Biochemist: The target is a DUF4160 domain-containing protein from Selenomonas: MPIISMFYGIKVYIYDERDGKHNKPHLHAYYADDEIVLDLEGNVMEGSLPRKKQALLIAWTMLHEEELKANYDLMLDGQLPFRIEPLK

The starting binder is a nanobody, numbered sequentially: EVQLVESGGGLVQAGESLRLSCAASGSFLDDAVYGWYRQPPGKQREGVAAIFEEDTEIYAESVKGRFAISKANAKNTVYLQMNSLRPEDTAVYYCKVLDEDGSYWGQGTQVTVSS

The two are predicted to dock like this:
Amino acid sequence: MPIISMFYGIKVYIYDERDGKHNKPHLHAYYADDEIVLDLEGNVMEGSLPRKKQALLIAWTMLHEEELKANYDLMLDGQLPFRIEPLK
Amino acid sequence: EVQLVESGGGLVQAGESLRLSCAASGSFLDDAVYGWYRQPPGKQREGVAAIFEEDTEIYAESVKGRFAISKANAKNTVYLQMNSLRPEDTAVYYCKVLDEDGSYWGQGTQVTVSS
């Protein structure tokens, strides 16, 4: 499963979970041993990261919401997602 | 529940500046993430800038060096200072806040930059 962005030790992924568990477009992110699931508007669906890392991820998500939605649609169509500019 | 009201939009000429304001109802949330988005005519909405905590600001590449986001906690207000405006900055600008309880959008303020 390809990484779509990585910054400040956070790794971000989008993958197909059409198992009915999550009915909303979403992303997964990892930092050290922690995992979080956000919807593409930045709302927390599951899990958490350390507070500062979580805020960085949420801000990044808000900034790239349109690109994330496009990536999610590509993945649902069976195509590879593209990389999104990391936080600098 | 938070309500957001944007103001400060208007018609300006290229090269001029505007300062947008986003006033939040109730108390300002220190651990919330605040952002500005814009929707240019005929295009999809895009993120412009975000701020969380007092010391972290994030900008889209197209506005870096020209726009500055800031917070005034005592006024429950987030600002977007827009300098060196260009016609492509013409858009409806929206404020958004995200906290533990969900996300909230303002209704938008029009910014028009003529050449």
């Amino acid at each position: 499963m390809p990484i779509i962005s990585m910054f400040y030790g956070i790794k971000v992924y989008i993958y197909d979970e059409r198992d009915g568990k999550h009915n909303k477009p979403h992303l997964h992110a990892y930092y050290a041993d922690d995992e979080i699931v956000l919807d593409l508007e930045g709302n927390v669906m599951e899990g958490s990261l350390p507070r500062k890392k979580q805020a960085l991820l949420i801000a990044w998500t808000m900034l790239h919401e349109e690109e994330l939605k496009a990536n999610y649609d590509l993945m649902l169509d069976g195509q590879l997602p593209f990389r999104i500019e990391p936080l600098k | 529940e938070v309500q957001l009201v944007e103001s400060g939009g208007g018609l300006v000429q290229a090269g001029e500046s505007l300062r947008l304001s986003c006033a939040a109802s109730g108390s300002f949330l220190d651990d919330a993430v605040y952002g500005w988005y814009r929707q240019p005519p005929g295009k999809q909405r895009e993120g412009v800038a975000a701020i969380f905590e007092e010391d972290t600001e994030i900008y889209a590449e197209s506005v870096k060096g020209r726009f500055a986001i800031s917070k005034a906690n005592a006024k429950n207000t987030v600002y977007l200072q827009m300098n060196s405006l260009r016609p492509e900055d013409t858009a409806v600008y929206y404020c958004k806040v995200l906290d533990e309880d969900g996300s909230y959008w303002g209704q938008g303020t029009q910014v028009t930059v003529s050449s």

Where does it sit?

Structural biologist: Mainly along a target helix, with basic Arg51 and Lys52 followed by nonpolar Ala55, Leu56, Ile58, Ala59, Met62 and Leu63. All structures and outcomes here are computed, not measured.

Biochemist: Does changing the binder's alanine 32 to leucine, phenylalanine 52 to leucine, glutamate 53 to phenylalanine and glutamate 100 to valine compromise recognition?

Structural biologist: No, predicted recognition improves greatly, making this the running best. Leu32 gains packing against target Arg51, Gln54 and Ala55. Phe53 trades a salt bridge to target Lys52 for packing there, while binder Glu54 takes over the bridge. Leu52 loses target Ala59, and Val100 only grazes the surface. Added nonpolar contact probably helps, though no substitution is isolated.

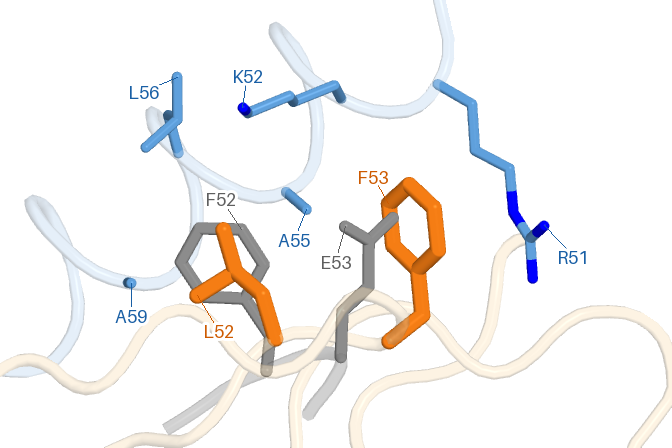
Phenylalanine 52 to leucine and glutamate 53 to phenylalanine, old side chains gray and new orange, with target Arg51, Lys52 and Ala55 blue. In every panel, a dashed line is a polar contact in that particular model; the discussion ignores those that don't recur across predictions.

Biochemist: What is the net effect of leucine 52 to aspartate, phenylalanine 53 to arginine, tyrosine 59 to glycine and glycine 102 to serine?

Structural biologist: A large predicted loss in binding, with no reliable placement. Leu52 and Phe53 cover target Ala55 in the running best, and charges plausibly suit that patch poorly.

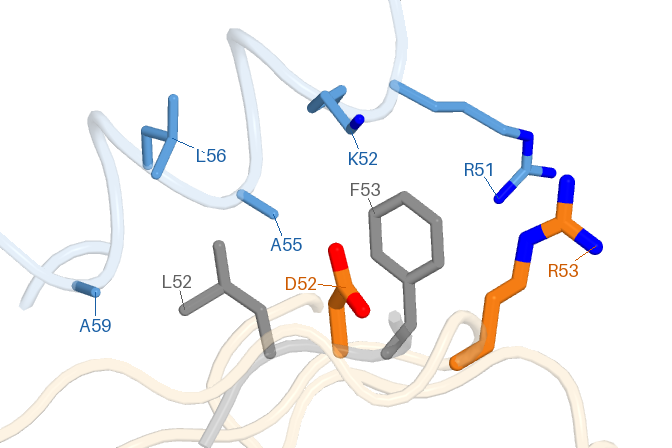
Leucine 52 to aspartate and phenylalanine 53 to arginine, near target Lys52 and Ala55.

Biochemist: How do aspartate 30 to tyrosine, alanine 50 to aspartate, leucine 52 to methionine and tyrosine 59 to proline affect recognition?

Structural biologist: Modelled recognition suffers badly, and the pose is uncertain. Asp30's salt bridge to target Arg51 is removed, and Asp50 may bring charge against nonpolar target Ala59 and Met62.

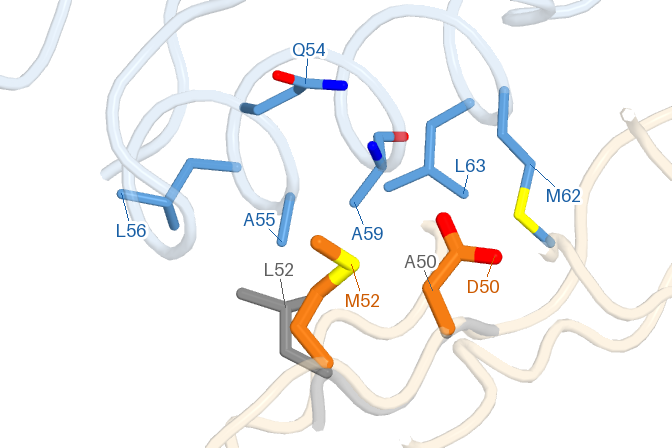
Leucine 52 to methionine and alanine 50 to aspartate, overlaid on the earlier pose near target Leu56 and Met62.

Biochemist: Would glutamate 54 to lysine raise or lower binding?

Structural biologist: Lower it sharply, by prediction. The salt bridge to target Lys52 disappears, and binder residues 30 to 32 lose contacts with target Arg51. This basic patch probably repels the added positive charge.

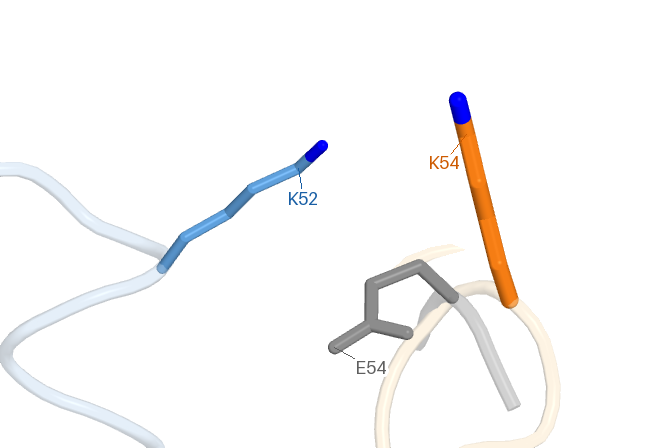
Glutamate 54 to lysine near target Lys52, with the old binder overlaid on the new pose.

Biochemist: Do leucine 52 to lysine, tyrosine 59 to proline, leucine 98 to glycine and serine 103 to lysine impair binding?

Structural biologist: Yes, predicted binding is severely impaired. No dependable pose emerges, but losing the leucines that cover target Ala55, Leu56 and Ile58 may contribute.

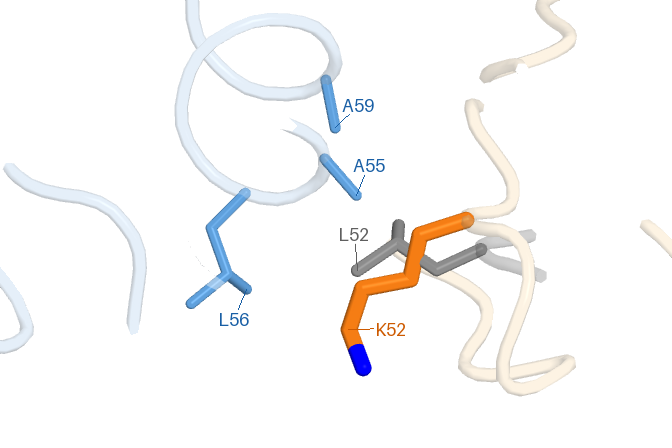
Leucine 52 to lysine, near target Ala55 and Leu56.

Biochemist: Do aspartate 30 to leucine, leucine 32 to alanine, phenylalanine 53 to arginine and glycine 102 to arginine compromise recognition?

Structural biologist: Yes, heavily, in a prediction that cannot settle the binder's position. Asp30, Leu32 and Phe53 all engage target Arg51, so this trial probably dismantles that grip.

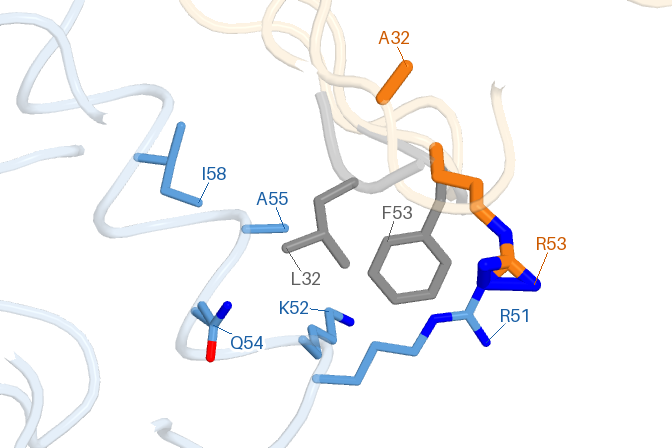
Phenylalanine 53 to arginine and leucine 32 to alanine, near target Arg51 and Ala55.

Biochemist: What is the net result of valine 33 to tryptophan, alanine 50 to methionine, phenylalanine 53 to glutamine and glutamate 54 to glutamine?

Structural biologist: A large computed loss, without a trustworthy pose. The charge pairing with target Lys52 goes, and tryptophan may be too bulky where Val33 meets target Ala55 and Ile58.

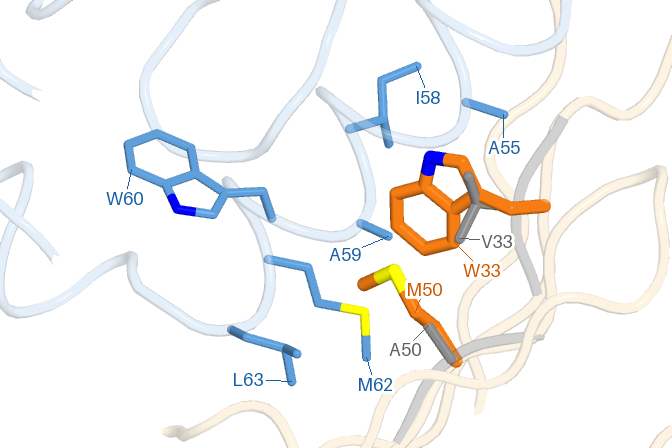
Valine 33 to tryptophan and alanine 50 to methionine, overlaid on the earlier pose near target Ile58 and Met62.

Biochemist: What does glutamate 54 to aspartate do to recognition?

Structural biologist: Predicted recognition improves, giving a new running best. Asp54 keeps the packing and salt bridge with target Lys52, which also gains a hydrogen bond from binder Thr56, although Asp31 loses one to target Arg51. The shorter acid may position the lysine better.

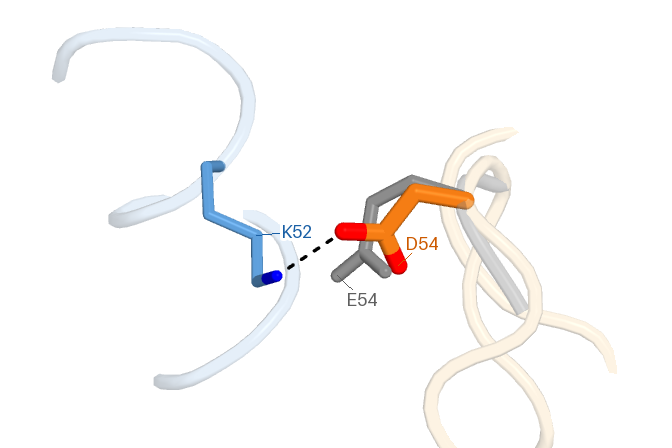
Glutamate 54 to aspartate, near target Lys52.

Biochemist: Would threonine 56 to methionine, leucine 98 to serine, aspartate 99 to leucine and serine 103 to alanine raise or lower binding?

Structural biologist: They are expected to raise it, and all carry forward. Met56 exchanges the hydrogen bond to target Lys52 for packing on target Leu56, perhaps extending the nonpolar cover. Ser98 still meets target Ile58, Leu99 makes no lasting contact, and Ala103 gives up a hydrogen bond to target Asn43. Binder Asp31 replaces Asp30 in bridging target Arg51. The credit cannot be apportioned.

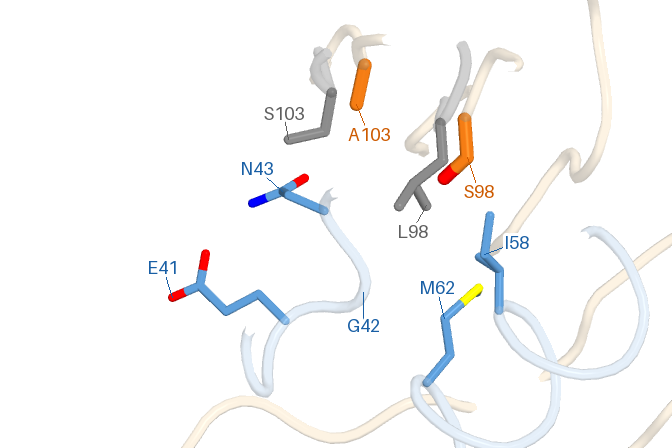
Leucine 98 to serine and serine 103 to alanine, near target Asn43 and Ile58.

Biochemist: Do leucine 29 to aspartate, alanine 50 to valine, isoleucine 58 to threonine and tyrosine 59 to asparagine impair binding?

Structural biologist: No, predicted binding is about the same, so the running best stands. Val50 adds packing on target Ala59 and Leu63, while Thr58 only brushes target Leu63 and Leu87, possibly cancelling that gain. The other two remain peripheral.

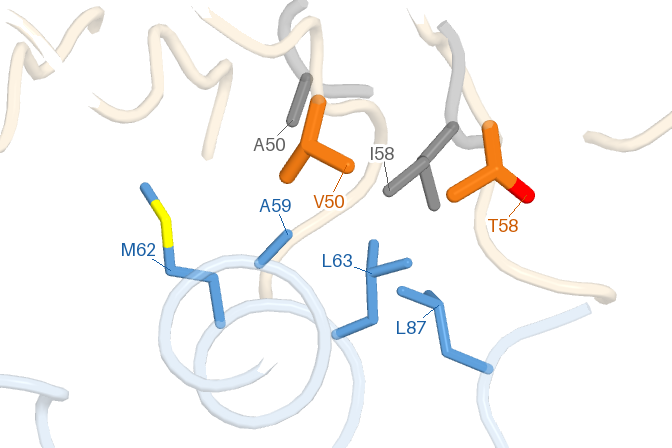
Alanine 50 to valine and isoleucine 58 to threonine, near target Met62, Leu63 and Leu87.

Biochemist: Do valine 33 to leucine, glycine 35 to tryptophan, leucine 52 to alanine and methionine 56 to aspartate compromise recognition?

Structural biologist: Yes, modelled recognition falls steeply, leaving no credible pose. Two side chains covering target Leu56 become small or charged, and Trp35 may crowd target Met62.

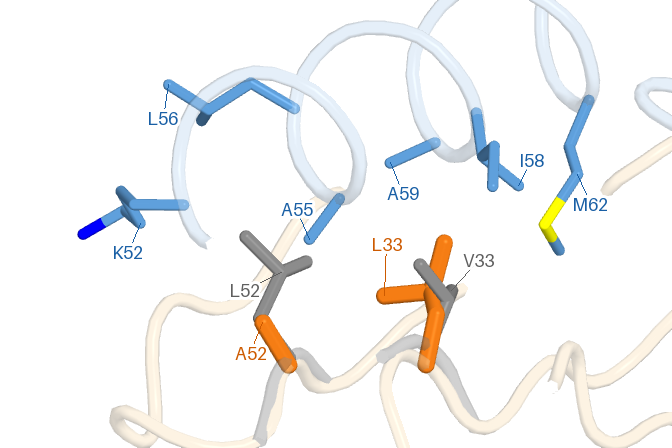
Valine 33 to leucine and leucine 52 to alanine, overlaid on the earlier pose near target Ala55 and Leu56.

Biochemist: What is the net effect of leucine 29 to proline, methionine 56 to lysine, isoleucine 58 to valine and alanine 103 to serine?

Structural biologist: Essentially none is predicted, and nothing carries forward. Lys56 still lies against target Leu56, Val58 keeps isoleucine's partners, and Pro29 stays marginal. New hydrogen bonds, from Lys56 to target Tyr8 and Lys88 and from Ser103 to target Asn43, bring no evident gain.

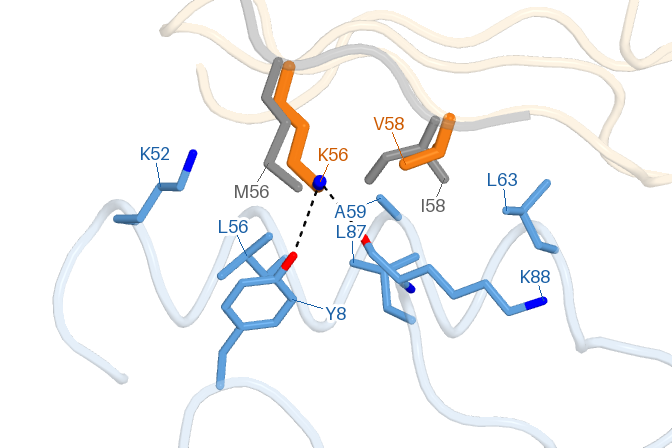
Methionine 56 to lysine and isoleucine 58 to valine, near target Tyr8, Leu56 and Leu87.

Biochemist: How does recognition respond to leucine 32 to valine, alanine 50 to phenylalanine, phenylalanine 53 to leucine and aspartate 54 to glycine?

Structural biologist: It is predicted to suffer greatly, with the placement unresolved. Glycine cannot bridge to target Lys52, and the smaller Val32 and Leu53 may cover target Arg51 less well.

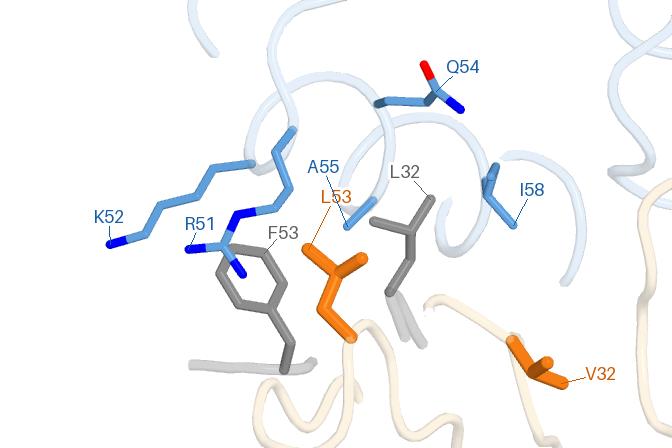
Phenylalanine 53 to leucine and leucine 32 to valine, near target Arg51 and Ala55.

Biochemist: Would aspartate 31 to tyrosine, valine 33 to tyrosine, leucine 52 to methionine and methionine 56 to tyrosine raise or lower binding?

Structural biologist: A steep drop is expected. Tyr33 shifts toward target Met62, Met52 keeps leucine's partners and Tyr56 adds hydrogen bonds. However, Tyr31 loses the salt bridge to target Arg51, and binder Arg45 and Lys96 release target Glu41. The added bulk may displace the binder.

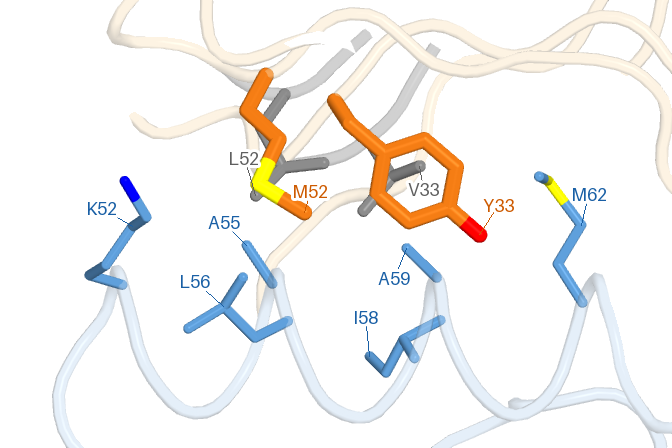
Leucine 52 to methionine and valine 33 to tyrosine, near target Ala55, Ile58 and Met62.

Biochemist: Do aspartate 31 to leucine, methionine 56 to lysine, isoleucine 58 to valine and aspartate 101 to tyrosine impair binding?

Structural biologist: No, computed binding holds roughly level, and the running best stays. Leu31 keeps the backbone hydrogen bond to target Arg51 but loses the salt bridge, while Val58 preserves its packing. Lys56's hydrogen bonds and Tyr101's contact with target Val44 may compensate.

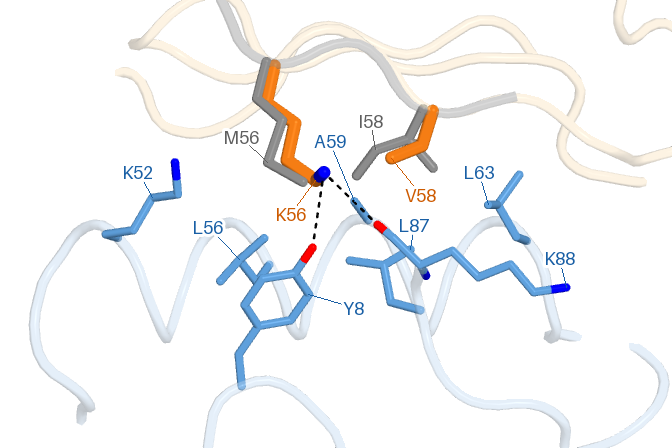
Methionine 56 to lysine and isoleucine 58 to valine, near target Tyr8, Leu63 and Lys88.

Biochemist: Do leucine 32 to histidine, alanine 50 to serine, serine 98 to tyrosine and valine 100 to isoleucine compromise recognition?

Structural biologist: Yes, predicted recognition declines. His32 loses leucine's packing, Ser50 only skims target Met62, and Ile100 loses a backbone hydrogen bond to target Gln54. Tyr98's added contact with target Gly42 apparently cannot offset this.

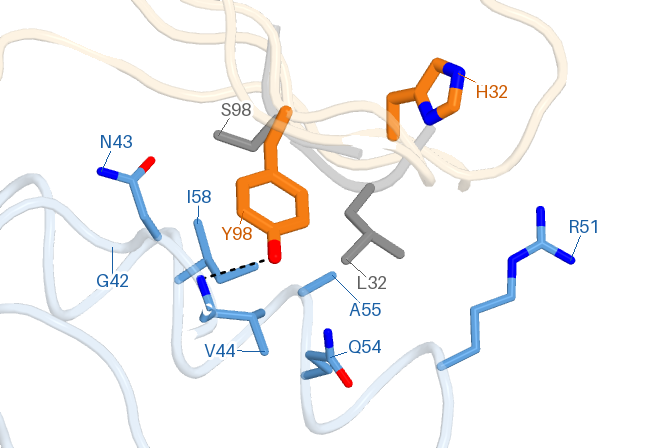
Serine 98 to tyrosine and leucine 32 to histidine, near target Gly42, Arg51 and Ile58.

Biochemist: Which design is best overall?

Structural biologist: The ninth trial's, predicted to bind far better than the start. It carries Leu32, Leu52, Phe53, Asp54, Met56, Ser98, Leu99, Val100 and Ala103: EVQLVESGGGLVQAGESLRLSCAASGSFLDDLVYGWYRQPPGKQREGVAAILFDDMEIYAESVKGRFAISKANAKNTVYLQMNSLRPEDTAVYYCKVSLVDGAYWGQGTQVTVSS

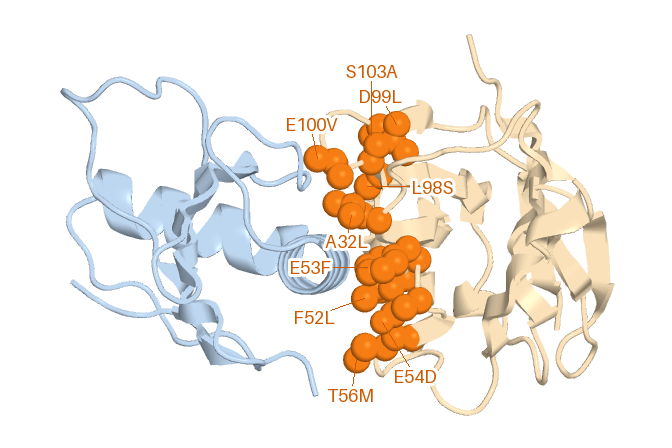
The final complex, target pale blue and binder pale orange, with side chains that differ from the start as orange spheres.

Biochemist: What does this target want from a binder?

Structural biologist: The predictions favor an acid at binder position 54 facing target Lys52, preferably aspartate, the only preference isolated by single substitutions. They also favor nonpolar cover of the helix by binder Leu32, Val33, Leu52, Phe53 and Ile58, with a small residue at 50. Methionine or lysine at 56 can reach target Leu56, and valine is tolerated at binder 58. They argue against lysine at binder 54 and, less certainly, against neutralizing that acid, charging 52 or 53, or enlarging 33. Extra hydrogen bonds do not guarantee a predicted gain.